# Minibinder design against a DUF4399 domain-containing protein

The target is a DUF4399 domain-containing protein from Verrucomicrobiota.

Target sequence: MKRTLLAATALLCSVALAPAQDDKPEPPDPLNTPSPKGARAYIIGLRDGRTVKSPVTIRFGLKKMGVCPAGLFLPDTGHHHLLINMDASELDPKAPIPTIENKCLHYGKGQTEVTLDLPKGTHTLQLAFANFAHMLHKPAVISKKITITVE

Starting binder: LSIKDLDGKKIKQKFKATDADGNILYGKPILRKDKNGNYVLVSKVAKKEKDLDKHYLKKIKLRLTEKQAEIILDALEEDGDVSIEPASDEFDQ

Predicted starting complex, target first:
């Protein structure tokens, strides 16, 4: 086993990464974008039942997927939407996730956290991960819903 | 913007993404019509923004229905700086 053989092997590997190859996968259907098995979203560090003060910092956790701004096609990527006092079961899986002031917030620049002014009282929080066209993946990549109290 | 604005033009944008392993990737989606009137999305991917034109890792080319192209146009406009340029590439004609 000689250095010359290893160098030739490394060069061939570099050529195999040449950008001249077009990828021709089946075009992603905005309504039928797959998610990997076990992909999920979760809220980091804010437990169900917590009492907090406003402003509230909500950090977006994600397993088995990457974060990508809307409009870019990368496999196993998307961006977060935050549901406030809304349940993910209310979403129409055949439509883009709506943007609704104070209720359904959109983080299409690839944000992974937000600091919000929430009014005093009880709120539910849930994450819904969206594909390049603002639609749910299949299966949906959503978090458990948590309840917090803002004092 | 309207999908009808693509008649003889292309819409392009630059993006920054993070893959599932935490690697930063840059993308350059371009939405246009081909010479047969089909809507086509081309997206280049690279590890550095400067590499998108010549040293990209991968290029994705997808043919779209008009409805699919409209959904993607809305997504491209919502979160990015979108450019409209004449289709000057032979492939785009």
């Amino acid at each position: 086993m000689k250095r010359t053989l290893l160098a030739a092997t490394a060069l061939l590997c570099s050529v195999a990464l040449a950008p001249a190859q077009d990828d021709k996968p089946e075009p992603p259907d905005p309504l039928n974008t797959p998610s990997p098995k076990g992909a999920r979203a979760y809220i980091i560090g804010l437990r169900d039942g917590r009492t907090v003060k406003s402003p509230v910092t909500i950090r977006f956790g994600l397993k088995k997927m990457g974060v990508c701004p809307a409009g870019l096609f990368l496999p196993d990527t998307g961006h977060h939407h935050l549901l406030i006092n809304m349940d993910a079961s209310e979403l129409d899986p055949k439509a883009p996730i709506p943007t609704i002031e104070n209720k359904c917030l959109h983080y299409g620049k690839g944000q992974t956290e937000v600091t919000l002014d929430l009014p005093k009282g009880t709120h539910t929080l849930q994450l819904a991960f969206a594909n390049f066209a603002h639609m749910l993946h299949k299966p949906a990549v959503i978090s458990k819903k948590i309840t917090i109290t803002v004092e | 913007l309207s999908i009808k604005d693509l008649d003889g033009k292309k819409i392009k944008q630059k993006f920054k993404a993070t893959d599932a392993d935490g690697n930063i990737l840059y993308g350059k989606p371009i939405l246009r019509k081909d010479k047969n009137g089909n809507y086509v999305l081309v997206s280049k991917v690279a590890k550095k923004e400067k590499d998108l034109d010549k040293h990209y890792l991968k290029k994705i080319k997808l043919r779209l229905t008009e409805k699919q192209a409209e959904i993607i146009l809305d997504a491209l406009e919502e979160d990015g700086d979108v450019s409209i340029e004449p289709a000057s590439d032979e492939f785009d004609q």

All structures and binding outcomes described here are computed predictions, not measurements.

## The binder's first and fourth strands

The first variant combines K16R and L57V, and the modelled interaction gets weaker. In the starting design, the binder's Lys16, on the first strand, only grazes target Pro69, while Leu57, on the fourth, makes no consistent contact. The variant cannot be placed reliably on the target. Both replacements are conservative, and the old contacts do not explain the loss, so the starting design is kept.

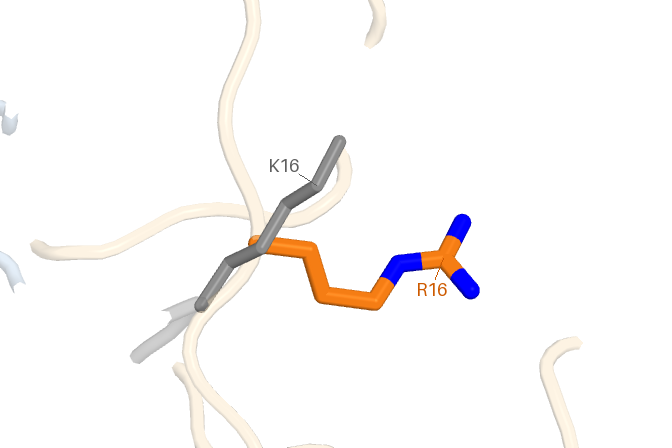
K16R in close-up, with the old side chain gray and the new one orange; target residues, blue in other close-ups, are too distant to be drawn. Throughout, dashed lines are the polar contacts of just the one model drawn; the text follows the consensus of the predictions, so the two can differ.

Pairing F15T with Y56K also weakens the modelled interaction. The binder's Phe15 lies against target Pro69, Ala70, Gly71 and Leu72, whereas Tyr56 sits in a loop with no lasting target contact. Threonine is too small to cover the same nonpolar surface as an aromatic ring, which makes F15T the likelier cause. However, the variant has no dependable binding position, and the two effects cannot be separated.

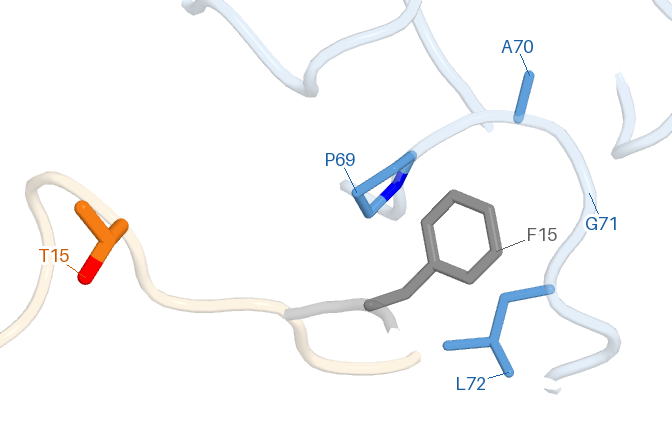
F15T laid onto the earlier design's pose, beside target Pro69, Ala70, Gly71 and Leu72.

## The helix and its surroundings

With K61Q and A75I, the modelled interaction is weaker than that of the starting design. The binder's Lys61, on the fourth strand, does not engage the target. Ala75, on the helix, lightly touches target Ala70, Gly71 and the stretch from Phe132 to His134. A branched isoleucine may be too bulky for a spot enclosed by both loops, though the variant's placement is too uncertain to show a clash.

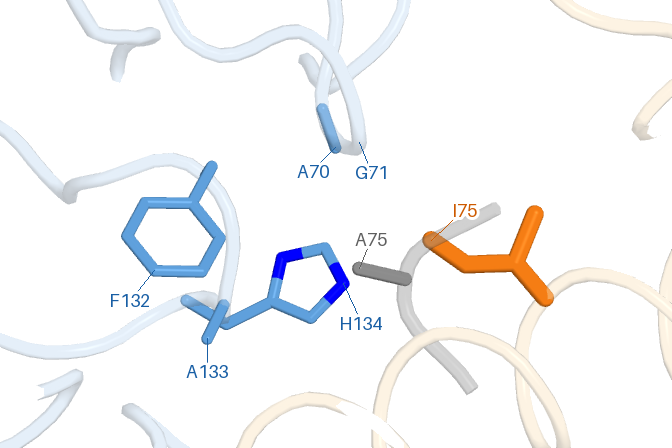
A75I overlaid on the earlier pose, with target Ala70, Gly71, Phe132, Ala133 and His134.

The replacements Y56E and I72R together give a weaker modelled interaction, again without a reliable placement. The binder's Ile72 rests on target Phe132, and arginine would bring a long, charged side chain into that hydrophobic contact. This is a plausible cause, but both variants that replace Tyr56 fare worse, so the tyrosine could matter indirectly, perhaps by supporting the binder's fold.

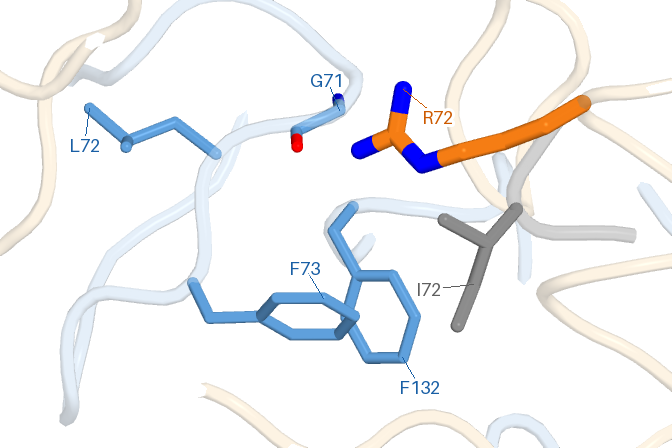
I72R superposed on the earlier pose, near target Gly71, Leu72, Phe73 and Phe132.

Introducing S43G and D79S makes the modelled interaction weaker as well. The binder's Ser43, on the third strand, just reaches target Leu72, and Asp79, on the helix, skims target Ala70, His106, Gly108 and Lys109. Glycine tends to destabilize strands, and serine has less reach than aspartate. Either could contribute, but no clear bound arrangement emerges to distinguish them. The starting design remains the best design so far.

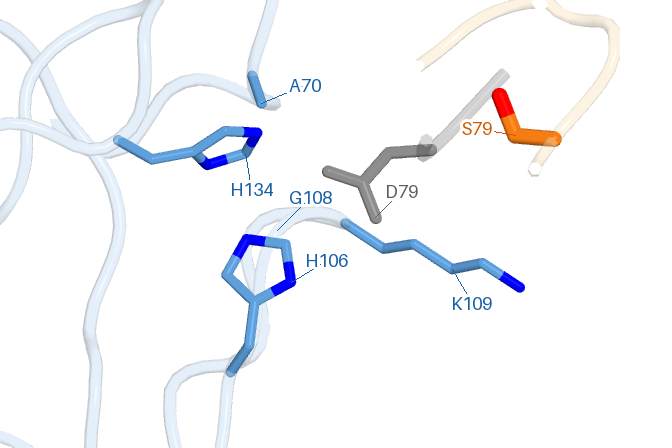
D79S laid onto the earlier pose, with target Ala70, His106, Gly108, Lys109 and His134.

## The first strand and the loop after it

A variant carrying A20V and R32Y has a much stronger modelled interaction. The binder's Ala20, in the loop after the first strand, touches target Met65, and valine keeps that contact while extending to Lys64. Its extra methyl groups probably suit the nonpolar surface these long side chains offer. Position 32, on the second strand, has no consistent target contact as either arginine or tyrosine.

Other contacts shift too. The binder's Pro29 now reaches target Gly71, and Ser43 sits against target Phe73 and hydrogen-bonds to its backbone, while Leu62 leaves target Pro27 and Pro28. The binder seems to settle differently, and neither replacement can be credited alone. Both are carried forward in the new best design so far.

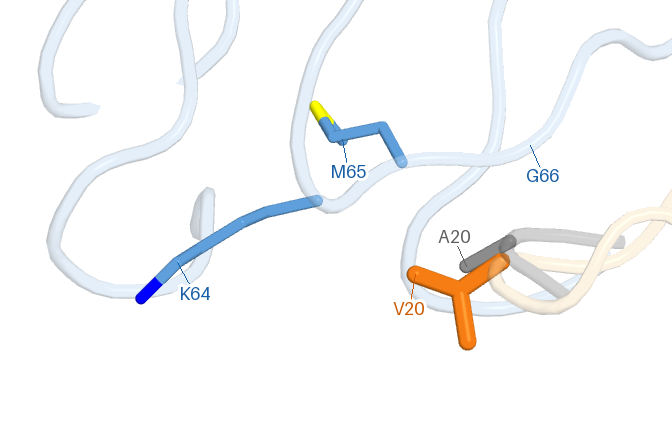
A20V beside target Lys64, Met65 and Gly66.

On this background, F15T with Q68F makes the modelled interaction much weaker, and no trustworthy placement remains. The binder's Phe15 covers target Pro69, Gly71 and Leu72. Gln68, on the helix, hydrogen-bonds to target Asp29 and lies against Pro30 and Leu31. Threonine gives up the ring, and phenylalanine cannot supply the hydrogen bond. Both variants containing F15T fare worse, which suggests that Phe15 matters, although neither isolates it.

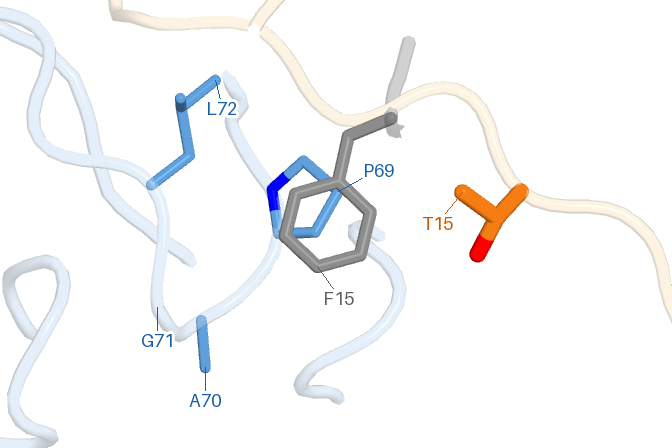
F15T overlaid on the earlier pose, next to target Pro69, Ala70, Gly71 and Leu72.

## Around target Pro30, Phe73 and Phe132

On its own, L64F weakens the modelled interaction. The binder's Leu64, on the fourth strand, touches target Pro30, and phenylalanine adds Leu31 and Phe132. The binder's Glu78 also gains a hydrogen bond to target Thr99. Yet the helix loses the contacts of Ile71 with target Ala133 and of Ala75 with target Ala70. The larger ring apparently gains its contacts at the expense of the helix's fit, and leucine stays.

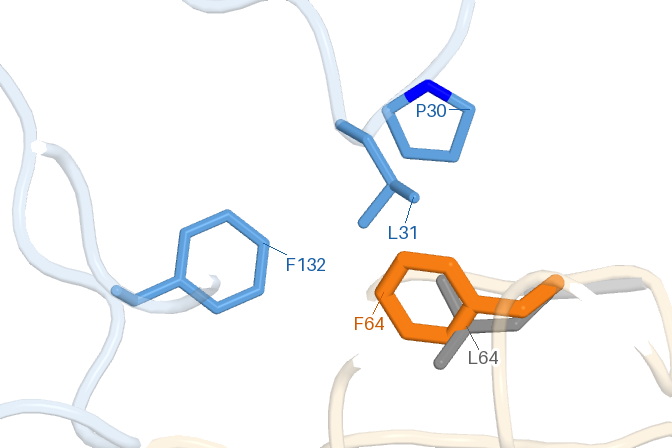
L64F with target Pro30, Leu31 and Phe132, the old binder laid onto the new pose.

The modelled interaction becomes far weaker when I60W is combined with R63Y. Both positions are on the binder's fourth strand, where Ile60 meets target Phe73 and Pro75 and Arg63 brushes target Pro30. Tryptophan's double ring may fit poorly, or losing the arginine may be costly. The variant's position on the target is too uncertain to tell, and it is dropped.

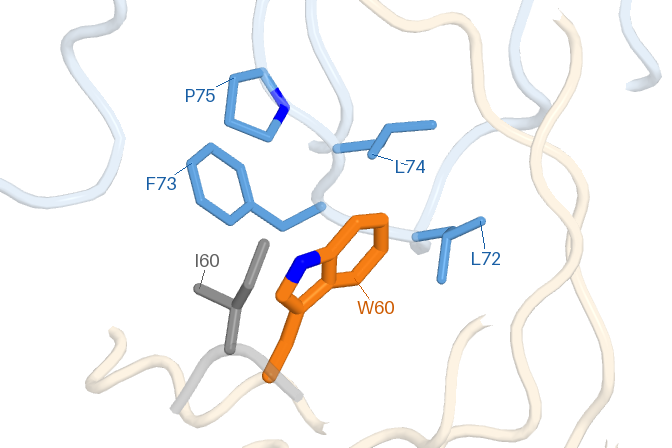
I60W superposed on the earlier pose, with target Leu72, Phe73, Leu74 and Pro75.

The single replacement L41M leaves the modelled interaction much weaker. The binder's Leu41, on the third strand, rests against target Phe132, and methionine keeps this contact and adds Leu72. Meanwhile, the binder's Ile71 and Ile72 both lose target Ala133, and Ala75 loses target Ala70. As with L64F, a side chain that reaches further seems to unseat the helix, so Leu41 is retained.

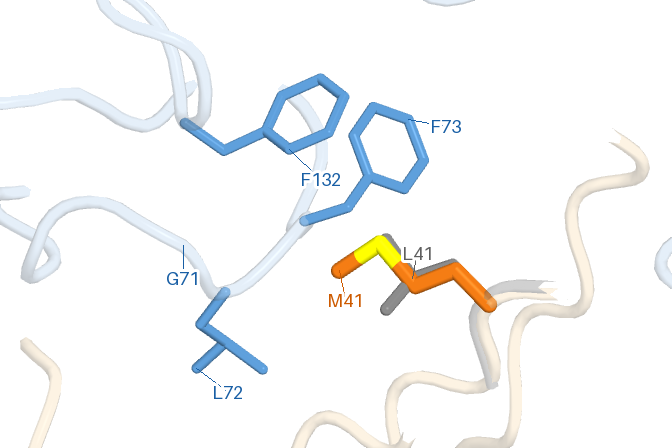
L41M among target Gly71, Leu72, Phe73 and Phe132, with the old binder laid onto the new pose.

Together, D19F and I71L sharply weaken the modelled interaction. The binder's Asp19, on the first strand, makes only glancing contact with target Gly66, while Ile71 fits against target Leu31, Pro96 and Ala133. Leucine branches differently and may fill that space less well, and phenylalanine puts a large nonpolar group at a position that hardly meets the target. With no reliable placement for the variant, either explanation remains possible, and neither replacement is kept.

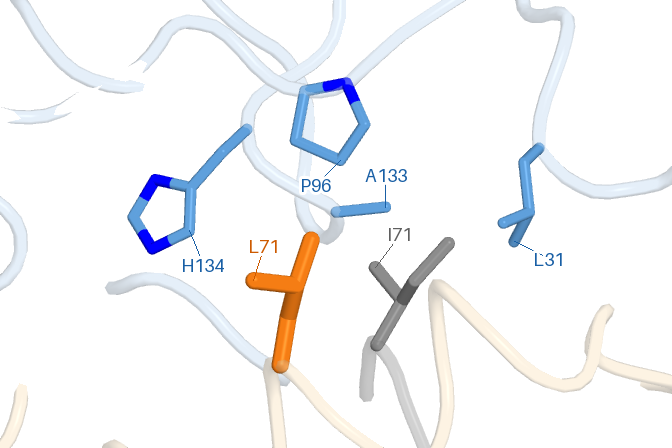
I71L laid onto the earlier pose, near target Leu31, Pro96, Ala133 and His134.

## The target loop from Ala70 to Pro75

With I60Y alone, the modelled interaction gets stronger. The binder's Ile60 contacts target Phe73 and Pro75, and tyrosine holds both while adding Leu74. Its flat ring probably covers this hydrophobic stretch more fully. Position 60 therefore accepts an aromatic side chain, and the earlier I60W result may reflect tryptophan's greater bulk or the accompanying R63Y. Tyr60 joins the best design so far.

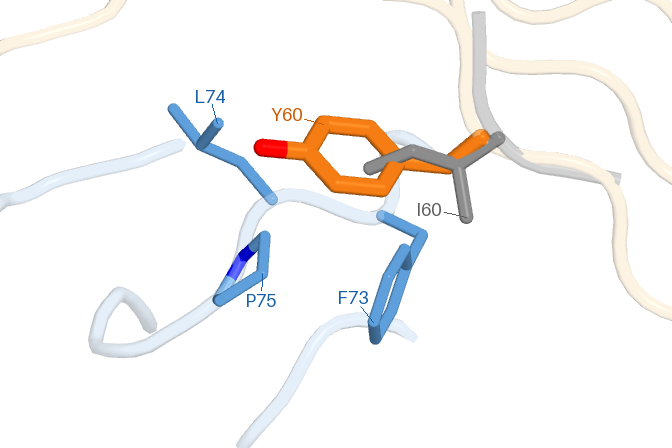
I60Y against target Phe73, Leu74 and Pro75.

A much weaker modelled interaction follows from S43F. The binder's Ser43 touches target Phe73 and hydrogen-bonds to its backbone. Phenylalanine spreads across target Gly71, Leu72, Phe73 and Phe132, but the hydrogen bond disappears and the binder's Tyr60 loses target Leu74. The added surface apparently does not repay these losses. Together with the earlier S43G variant, this points to a preference for a small side chain with a hydroxyl, and serine stays.

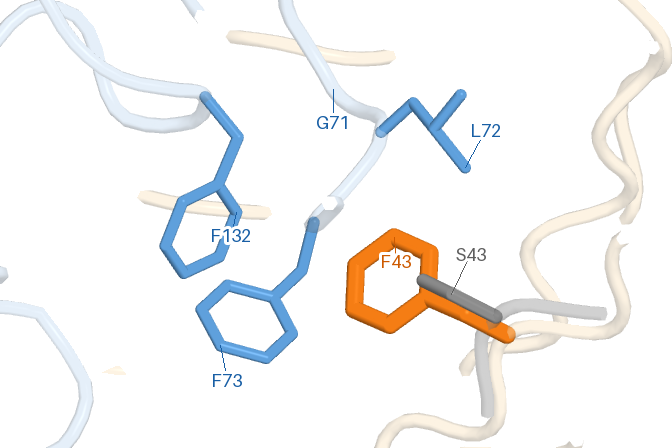
S43F with target Gly71, Leu72, Phe73 and Phe132.

Combining P29S and D79N strengthens the modelled interaction. On the binder's second strand, Pro29 lies against target Gly71 and Leu72, and serine trades these contacts for a hydrogen bond to the Gly71 backbone. On the helix, Asp79 touches target Lys109, whereas asparagine hydrogen-bonds to the backbone of target Ala70. Both new side chains can donate hydrogen bonds, which probably suits this loop's exposed backbone. The shorter serine tried earlier at position 79 may not reach it. The two contributions are not separated, and both replacements are carried forward.

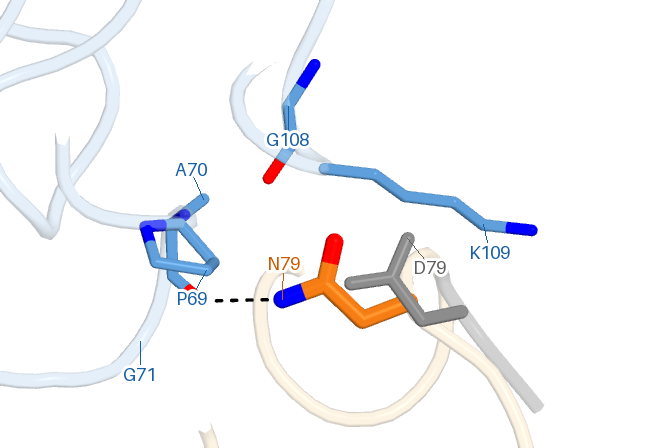
D79N beside target Pro69, Ala70, Gly71, Gly108 and Lys109.

K44R with L76I leaves the modelled interaction about the same. At position 44, on the binder's third strand, arginine grazes target Leu72 just as lysine does. At position 76, on the helix, isoleucine preserves leucine's contact with target Gly71. The binder's Ile72 gains a contact with target Leu31, without evident benefit. Both replacements conserve the original chemistry, and the best design so far is unchanged.

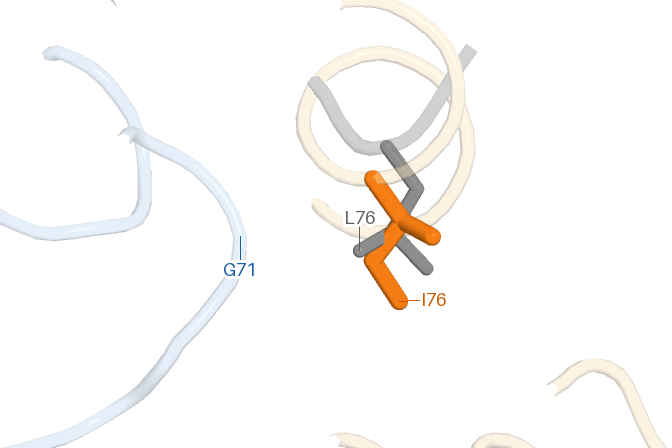
L76I next to target Gly71.

## The resulting interface

The best design overall carries A20V, P29S, R32Y, I60Y and D79N. Its modelled interaction is much stronger than that of the starting design, and its interface is predicted with confidence.

Final binder: LSIKDLDGKKIKQKFKATDVDGNILYGKSILYKDKNGNYVLVSKVAKKEKDLDKHYLKKYKLRLTEKQAEIILDALEENGDVSIEPASDEFDQ

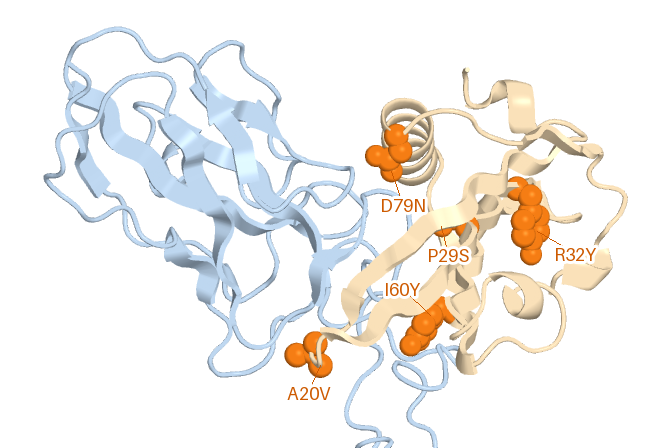
The whole final complex, with the target pale blue, the binder pale orange and the side chains that differ from the start as orange spheres.

The predictions favor a binder that combines hydrophobic cover with backbone hydrogen bonds along the target's Pro69 to Pro75 loop. Aromatic rings at binder positions 15 and 60 provide the cover. Small polar side chains, Ser29, Ser43 and Asn79, bond to the backbones of target Gly71, Phe73 and Ala70, respectively. Nearby, the binder's Thr18 pairs backbone to backbone with target Val67, and Val20 meets target Lys64 and Met65.

Around target Pro30, Leu31, Phe132 and Ala133, the predictions favor closely fitted aliphatic side chains: leucine at binder positions 41, 62 and 64, and isoleucine at 71 and 72. A small Ala75 lets the helix lie against target Ala70. Polar residues flank this patch, with the binder's Gln68 bonding to target Asp29 and Glu78 to target His106 and His134. Several of these preferences rest on paired replacements or on contacts alone.

The clearest things to avoid are phenylalanine at binder position 43 or 64 and methionine at 41. Each touches more of the target yet weakens the modelled interaction, apparently by costing a backbone hydrogen bond or disturbing the fit of the helix.